Interviewer: What is the target?

Designer: An RNA polymerase sigma-70 factor of the ECF subfamily, from Bacillota. The site is a mostly helical surface toward its C-terminus, mixing hydrophobic and charged side chains.

Interviewer: The target sequence is: MEFTARALIKRAKQGDTHAFAELVETYKDKIYSFLYRMTGNREDAYDLAQEVFLRVYNNLHAFDETMRFSPWIYRIAQNLAVDHLRKRRNLLYLDEPTGDDGVMSWQVESSEPGPEAVVEFEDFRGSVAEALNQLSPMYKAVMLLRFVQELPYEDIARTLDLPLTTVKTRLYRAREALRKNLIKQGYFEASQGGTKIGLS

The 75-residue minibinder starts as: MISFAEFVKEMVEELKKAKDEEERQEIAFRYLLSFAAFDFSFGSSSGGELSSEELEKLFRIFKALLIKFIFNPPQ

Structure prediction before any mutation:
Amino acid sequence: MEFTARALIKRAKQGDTHAFAELVETYKDKIYSFLYRMTGNREDAYDLAQEVFLRVYNNLHAFDETMRFSPWIYRIAQNLAVDHLRKRRNLLYLDEPTGDDGVMSWQVESSEPGPEAVVEFEDFRGSVAEALNQLSPMYKAVMLLRFVQELPYEDIARTLDLPLTTVKTRLYRAREALRKNLIKQGYFEASQGGTKIGLS
Amino acid sequence: MISFAEFVKEMVEELKKAKDEEERQEIAFRYLLSFAAFDFSFGSSSGGELSSEELEKLFRIFKALLIKFIFNPPQ
């Protein structure tokens, strides 16, 4: 993918609109997926993804094509997501809910009634999504970049502007935080000395 | 939309190819996060929906793999 993106970037910088469109097609689903998981909101993710590609279009001429493209586009996406989350948090403080507004939704859309197995499946999916959402933005970003976007550690370091050793340490701690969040929800038990109690 | 049967099959295949326990943990985390990220279907490409019993079995396998590699990591 990266060497293919390099050829497309070179053509797109020269004004080839088909190359730019192909570049967008290559990244659009990955960028949307990242932004959706960062923000927890489909409308926000869609709007931010459009802003990412607008910024790519407007700044591609200045992109150094000898550099890897993935860290550059994910850095734009990361910065937009973090800025969006900061603005959203500030609005929540200004408009403090007193109950039902504090249940800002991760409302699982009601799927049709199904077998008990499907309900348990979707309950677990929702719990994993909530556990991920409870991570700090920096823990969430490093987890998504590594495990959903499958970036190499060096690209994550460039994306987040961190030393490689910090990326590895942060990944370790983010994995521990996710594990703790899942245990807190009751789906798993911490294994201390081999004892366990799972969900039944 | 992704077939859950194929998702679990692919997870197992990747775990078999993994070279060490750290790679197995990374695979398990990747499938955990993908599990939360994707919409799933319960049909198979062979032309039938999974029964409730088949889905329960696959889901139990998936959870067991997560427990083994995420919650009970090797020392």
């Amino acid at each position: 993918m990266e060497f293919t993106a390099r050829a497309l970037i070179k053509r797109a910088k020269q004004g080839d609109t088909h190359a730019f469109a192909e570049l967008v097609e290559t990244y659009k689903d990955k960028i949307y997926s990242f932004l959706y998981r960062m923000t927890g909101n489909r409308e926000d993710a869609y709007d931010l993804a459009q802003e990412v590609f607008l910024r790519v279009y407007n700044n591609l001429h200045a992109f150094d094509e000898t550099m890897r493209f993935s860290p550059w586009i994910y850095r734009i996406a990361q910065n937009l997501a973090v800025d969006h989350l900061r603005k959203r948090r500030n609005l929540l403080y200004l408009d403090e809910p007193t109950g039902d507004d504090g249940v800002m939704s991760w409302q699982v859309e009601s799927s049709e009634p199904g077998p008990e197995a499907v309900v348990e499946f979707e309950d677990f999916r929702g719990s994993v999504a909530e556990a991920l959402n409870q991570l700090s933005p920096m823990y969430k970003a490093v987890m998504l970049l590594r495990f959903v976007q499958e970036l190499p550690y060096e690209d994550i370091a460039r994306t987040l502007d961190l030393p490689l050793t910090t990326v590895k340490t942060r990944l370790y701690r983010a994995r521990e935080a996710l594990r703790k969040n899942l245990i807190k929800q009751g789906y798993f038990e911490a294994s201390q000395g081999g004892t366990k109690i799972g969900l039944s | 939309m992704i077939s859950f049967a194929e998702f679990v099959k692919e997870m197992v295949e990747e775990l078999k190819k993994a070279k060490d326990e750290e790679e197995r943990q990374e695979i398990a985390f990747r499938y955990l996060l993908s599990f939360a990220a994707f919409d799933f279907s319960f049909g198979s490409s062979s032309g039938g929906e999974l029964s409730s019993e088949e889905l329960e079995k696959l889901f139990r396998i998936f959870k067991a793999l997560l427990i083994k590699f995420i919650f009970n990591p090797p020392q």

How is each round judged?

Designer: Against the parent sequence, the best design so far. Every structure and binding effect here is computed, not measured.

Interviewer: Should I worry that Phe29 to Trp, in the binder's second helix, might wreck binding?

Designer: No, it is predicted to enhance it. Trp keeps Phe's contacts with target Met143, Phe147, Arg175 and Leu178 and also reaches Arg179, so the larger ring probably fills this patch better. Trp29 joins the parent sequence.

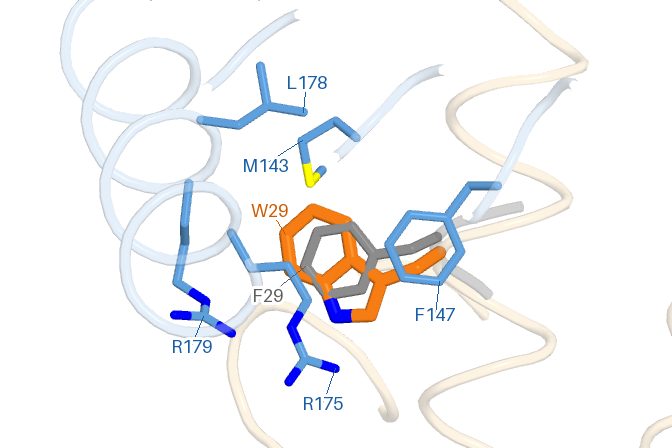
Phe29 to Trp, old side chain gray and new orange, with target Met143, Phe147, Arg175, Leu178 and Arg179 in blue. Only one of the repeated predictions is pictured each time, with dashes for its possible hydrogen bonds; a bond that most other predictions lack is treated as absent in the text.

Interviewer: With Glu26 to Asn and Phe35 to Tyr, does it bind less or more avidly?

Designer: Less avidly, by prediction. Asn26 trades salt bridges to target Arg146 and Arg175 for a hydrogen bond to Arg175. Tyr35 keeps its packing and adds hydrogen bonds to the target backbone. Either the lost charge or a hydroxyl in greasy surroundings could be responsible.

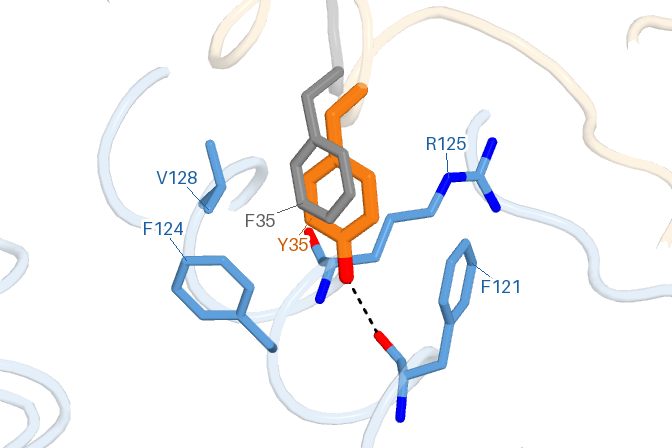
Phe35 to Tyr, with target Phe121, Phe124, Arg125 and Val128.

Interviewer: Is Arg30 to Phe, in the same helix, a downgrade?

Designer: Yes, a predicted downgrade. Arg30 lies against target Phe147 and pairs with Glu150. Phe touches Phe147 and Val148 but abandons Glu150, which suggests that an oily ring suits this charged spot less well.

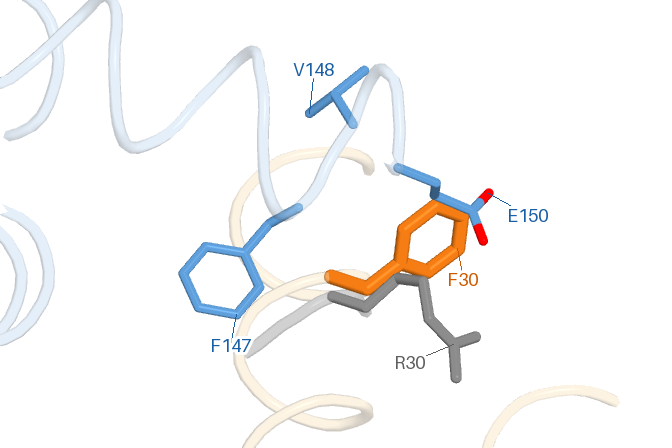
Arg30 to Phe, with target Phe147, Val148 and Glu150.

Interviewer: Could Phe40 to Tyr with Phe71 to Asp damage binding?

Designer: Yes, binding is predicted to worsen. Tyr40 keeps that loop position's contacts. Phe71, ending the third helix, nestles among target Arg179, Leu182, Ile183 and Phe188, while Asp retains only Phe188. A charge in that largely hydrophobic patch is the likelier cause, though it is not tested alone.

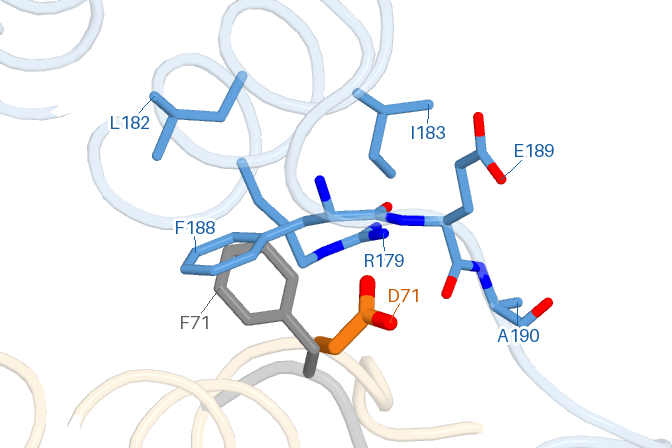
Phe71 to Asp, with target Arg179, Leu182, Ile183 and Phe188.

Interviewer: Do Arg30 to Ile and Phe40 to Gln loosen or tighten binding?

Designer: They are expected to loosen it. Ile30 still meets target Phe147 but cannot pair with Glu150. Gln40 gives up the ring's packing on target Phe121 and only grazes Arg125. Either loss may matter.

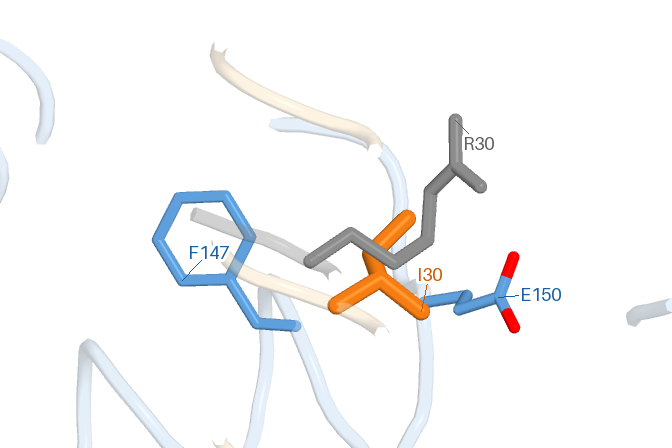
Arg30 to Ile, with target Phe147 and Glu150.

Interviewer: Should Phe38 to His count as a step down?

Designer: No, essentially a lateral move in the prediction. This loop residue hydrogen-bonds to target Arg125 through its backbone, which His does too.

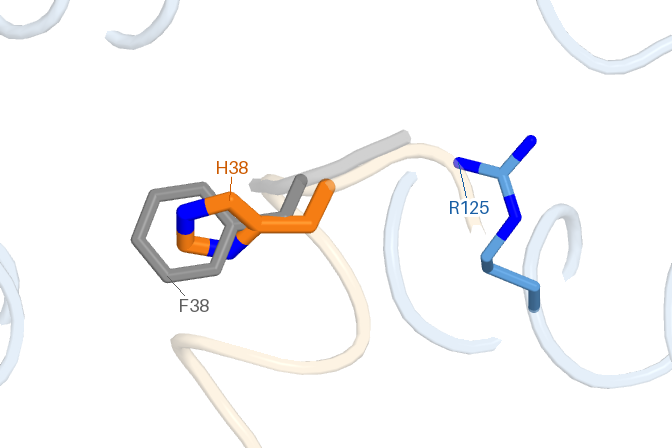
Phe38 to His, with target Arg125.

Interviewer: Is Trp29 to Gln cause for concern?

Designer: Yes, computed binding weakens. Gln still touches target Met143, Phe147 and Arg175 but loses Leu178 and Arg179. With Phe also trailing Trp, this position seems to reward a broad aromatic surface.

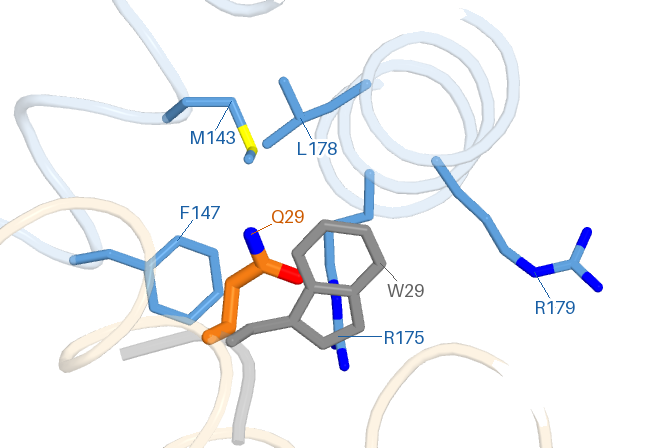
Trp29 to Gln, with target Met143, Phe147, Arg175, Leu178 and Arg179.

Interviewer: Is binding less or more avid with Glu26 to Lys and Leu32 to Ile?

Designer: About equally avid, as modelled. Lys26 forfeits the salt bridges and sits near the like-charged target Arg146, while Ile32 keeps target Val128 and adds Leu182. The effects may cancel, or those bridges may be worth little. Neither substitution is kept.

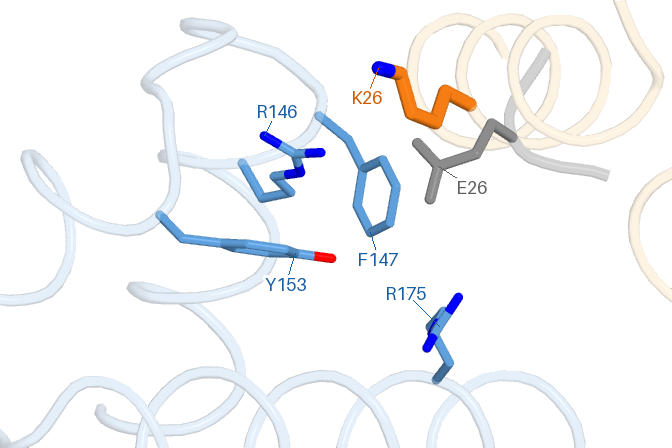
Glu26 to Lys, with target Arg146, Phe147, Tyr153 and Arg175.

Interviewer: Would Asn72 to Asp be a downgrade?

Designer: No, it is predicted to be a sideways step. Asn72, in the binder's tail, only brushes target Ile197, and Asp finds no steady partner. The bridge from binder Arg30 to target Glu150 also disappears, so that bridge alone may not explain the earlier Arg30 results.

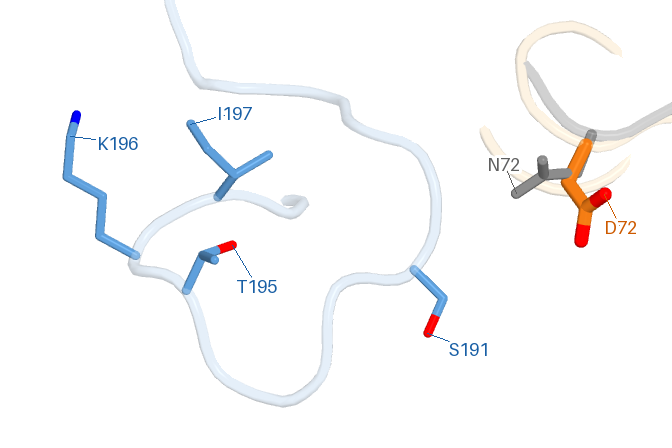
Asn72 to Asp, with target Ser191, Thr195, Lys196 and Ile197.

Interviewer: Might Glu56 to Gln, in the third helix, spoil binding?

Designer: No, it seems to leave predicted binding alone. Both side chains rest on target Ala117, a contact that needs no charge.

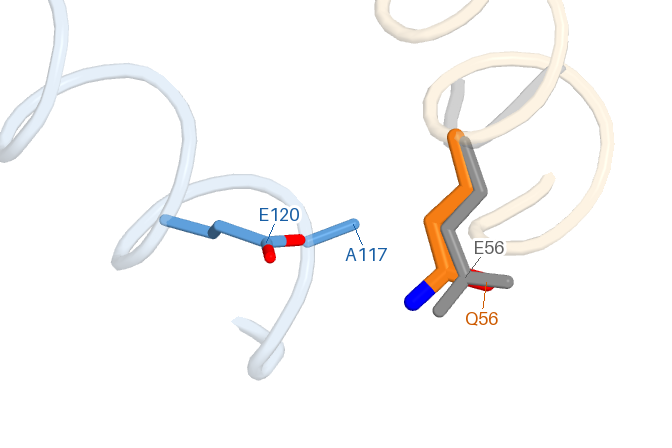
Glu56 to Gln, with target Ala117 and Glu120.

Interviewer: Does pairing Ser34 to Gln with Ile67 to Gln give weaker or stronger binding?

Designer: Stronger, by prediction. Ser34 hardly reaches target Phe147, whereas the longer Gln hydrogen-bonds to its backbone and to Glu150. Gln67 preserves Ile's packing on target Phe188 and adds a hydrogen bond to the Glu189 backbone. Either or both could supply the gain, and both join Trp29 in the parent sequence.

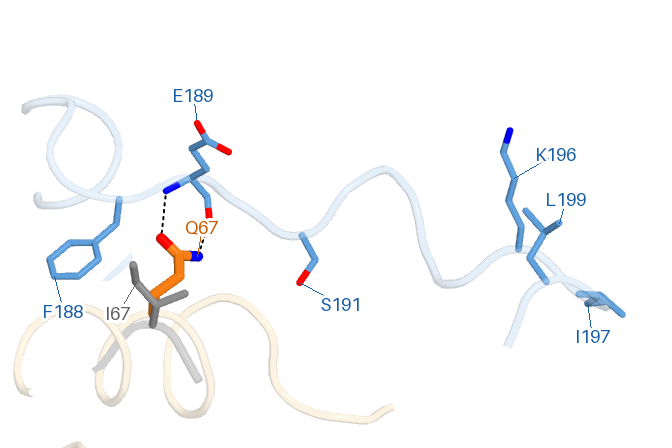
Ile67 to Gln, with target Phe188, Glu189 and Ser191.

Interviewer: Should I be uneasy about Val12 to Thr with Lys63 to Met?

Designer: No, modelled binding holds about level. Position 12, in the first helix, has no steady target contact either way. Met63 loses the salt bridge to target Glu120, keeps Phe124 and gains Tyr187 and Phe188, plausibly an even trade.

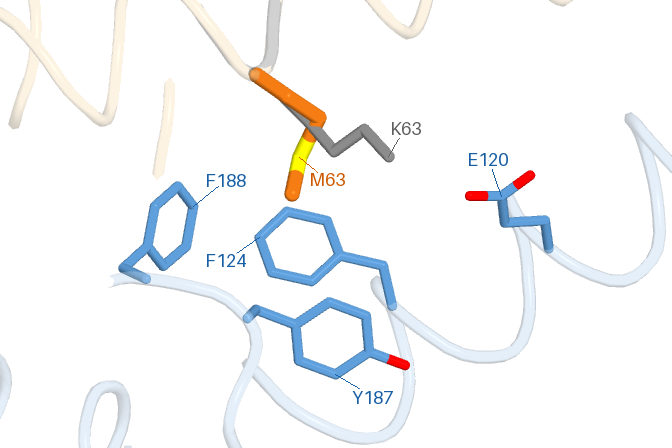
Lys63 to Met, with target Glu120, Phe124, Tyr187 and Phe188.

Interviewer: Does the Phe42 to Leu variant bind less or more avidly?

Designer: About equally, the prediction says. Either loop residue covers target Val118 and Phe121, so an aliphatic side chain appears sufficient.

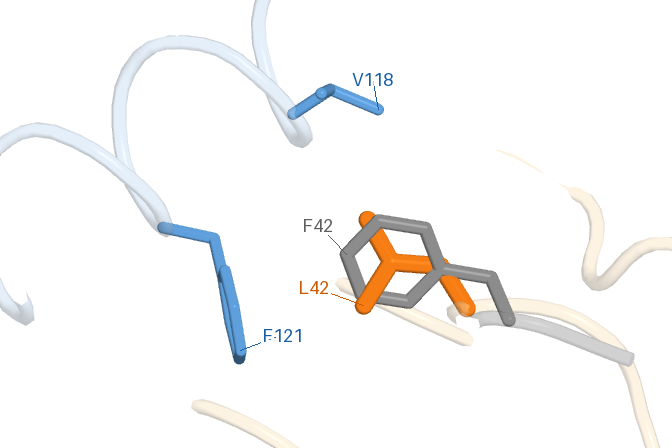
Phe42 to Leu, with target Val118 and Phe121.

Interviewer: On the current parent sequence, is Asn72 to Asp a step backward?

Designer: No, again a lateral move in predicted binding. Glancing contacts with target Glu189, Ala190 and Ser191 give way to a hydrogen bond with Thr195, perhaps too peripheral to matter.

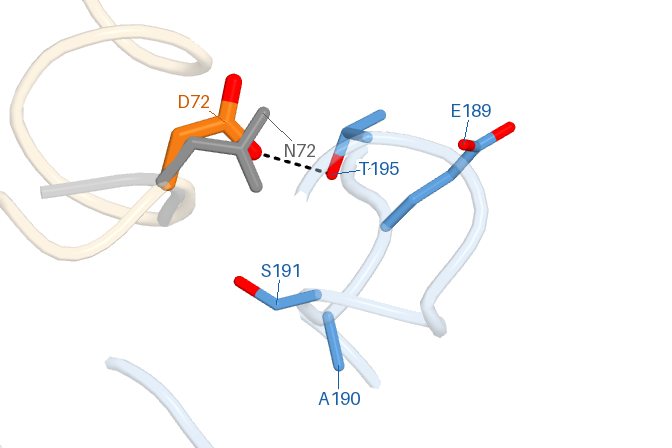
Asn72 to Asp, with target Glu189, Ala190, Ser191 and Thr195.

Interviewer: Could Gln34 to Met with Phe35 to Arg hurt binding?

Designer: Yes, it is predicted to become far worse. Met34 cannot make Gln's hydrogen bonds. Phe35 sits among target Phe121, Phe124, Arg125 and Val128, but Arg keeps only Phe121, and backbone hydrogen bonds from binder positions 35 and 38 to Arg125 vanish. A positive charge probably suits this greasy, arginine-flanked patch badly, although the two substitutions cannot be separated.

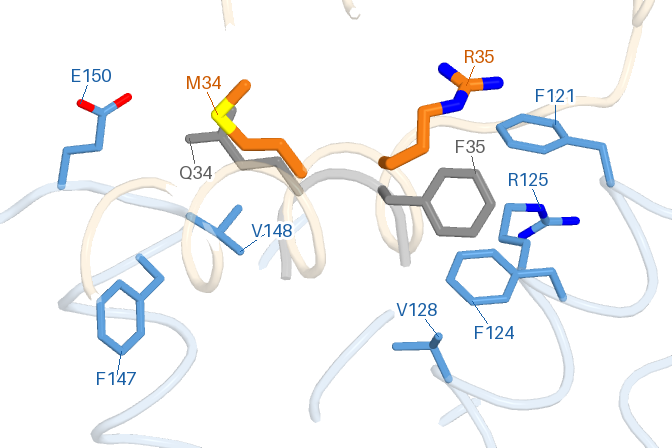
Phe35 to Arg and Gln34 to Met, with target Phe121, Phe124, Arg125, Val128, Phe147 and Glu150.

Interviewer: Is Leu33 to Val a downgrade from the parent sequence?

Designer: No, the computed result is much the same. The shorter Val keeps target Phe147 but loses Leu132 and Met143. Binder Leu32 picks up target Leu182, which may compensate.

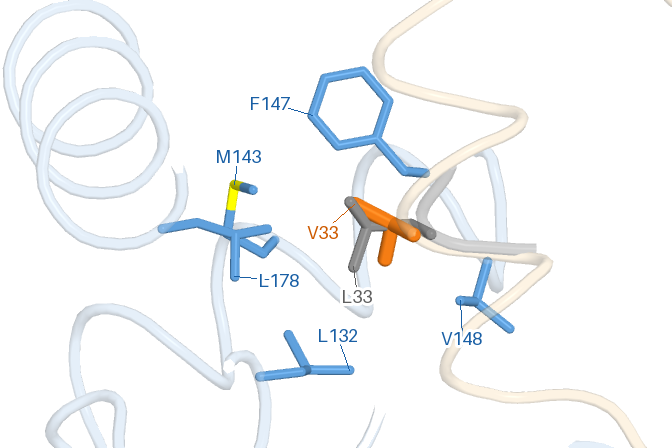
Leu33 to Val, with target Leu132, Met143 and Phe147.

Interviewer: And do Ala37 to Ser and Lys68 to Arg lower or raise affinity?

Designer: Predicted affinity stays about equal. Ser37 remains against target Val148 and packs against target Arg37 instead of making a backbone hydrogen bond to it. Binder position 68 has no steady partner before or after. Neither substitution is kept.

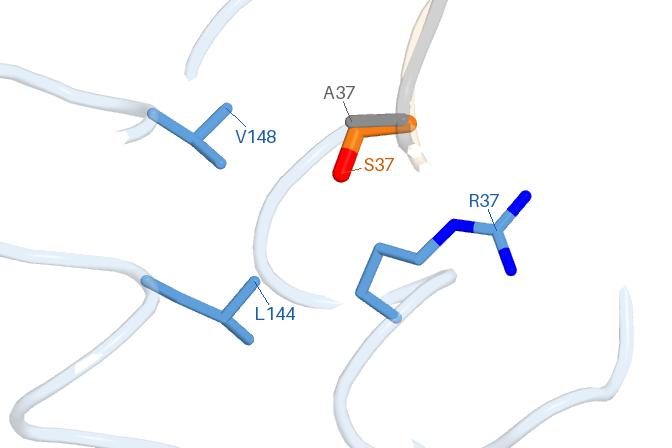
Ala37 to Ser, with target Arg37, Leu144 and Val148.

Interviewer: Which design comes out best overall?

Designer: The one carrying Phe29 to Trp, Ser34 to Gln and Ile67 to Gln. It is predicted to bind better than the start, with a confidently modelled interface. Its sequence is: MISFAEFVKEMVEELKKAKDEEERQEIAWRYLLQFAAFDFSFGSSSGGELSSEELEKLFRIFKALLQKFIFNPPQ

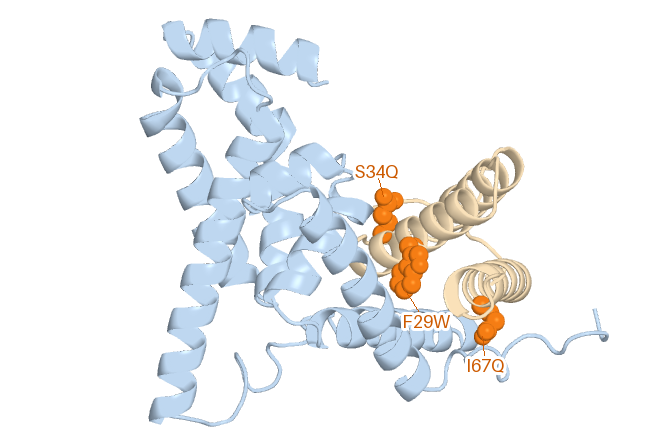
The final complex, target pale blue and binder pale orange, with side chains that differ from the start as orange spheres.

Interviewer: What does this target want from a binder?

Designer: The predictions favor aromatic anchors on its hydrophobic patches. The clearest is Trp29 against target Met143, Phe147 and Leu178. Paired substitutions also point to Phe35 by target Phe121 and Phe124, and Phe71 by target Leu182, Ile183 and Phe188.

Around those anchors, they favor long polar side chains: Arg30 and Gln34 near target Glu150, and Gln67 reaching the target's Glu189 backbone, though the glutamines' benefit appears only as a pair. Binder positions 33, 38, 42, 56 and 72 tolerate the changes tried. The predictions argue against shrinking Trp29, making position 30 hydrophobic and, less directly, putting a charge at 35 or 71.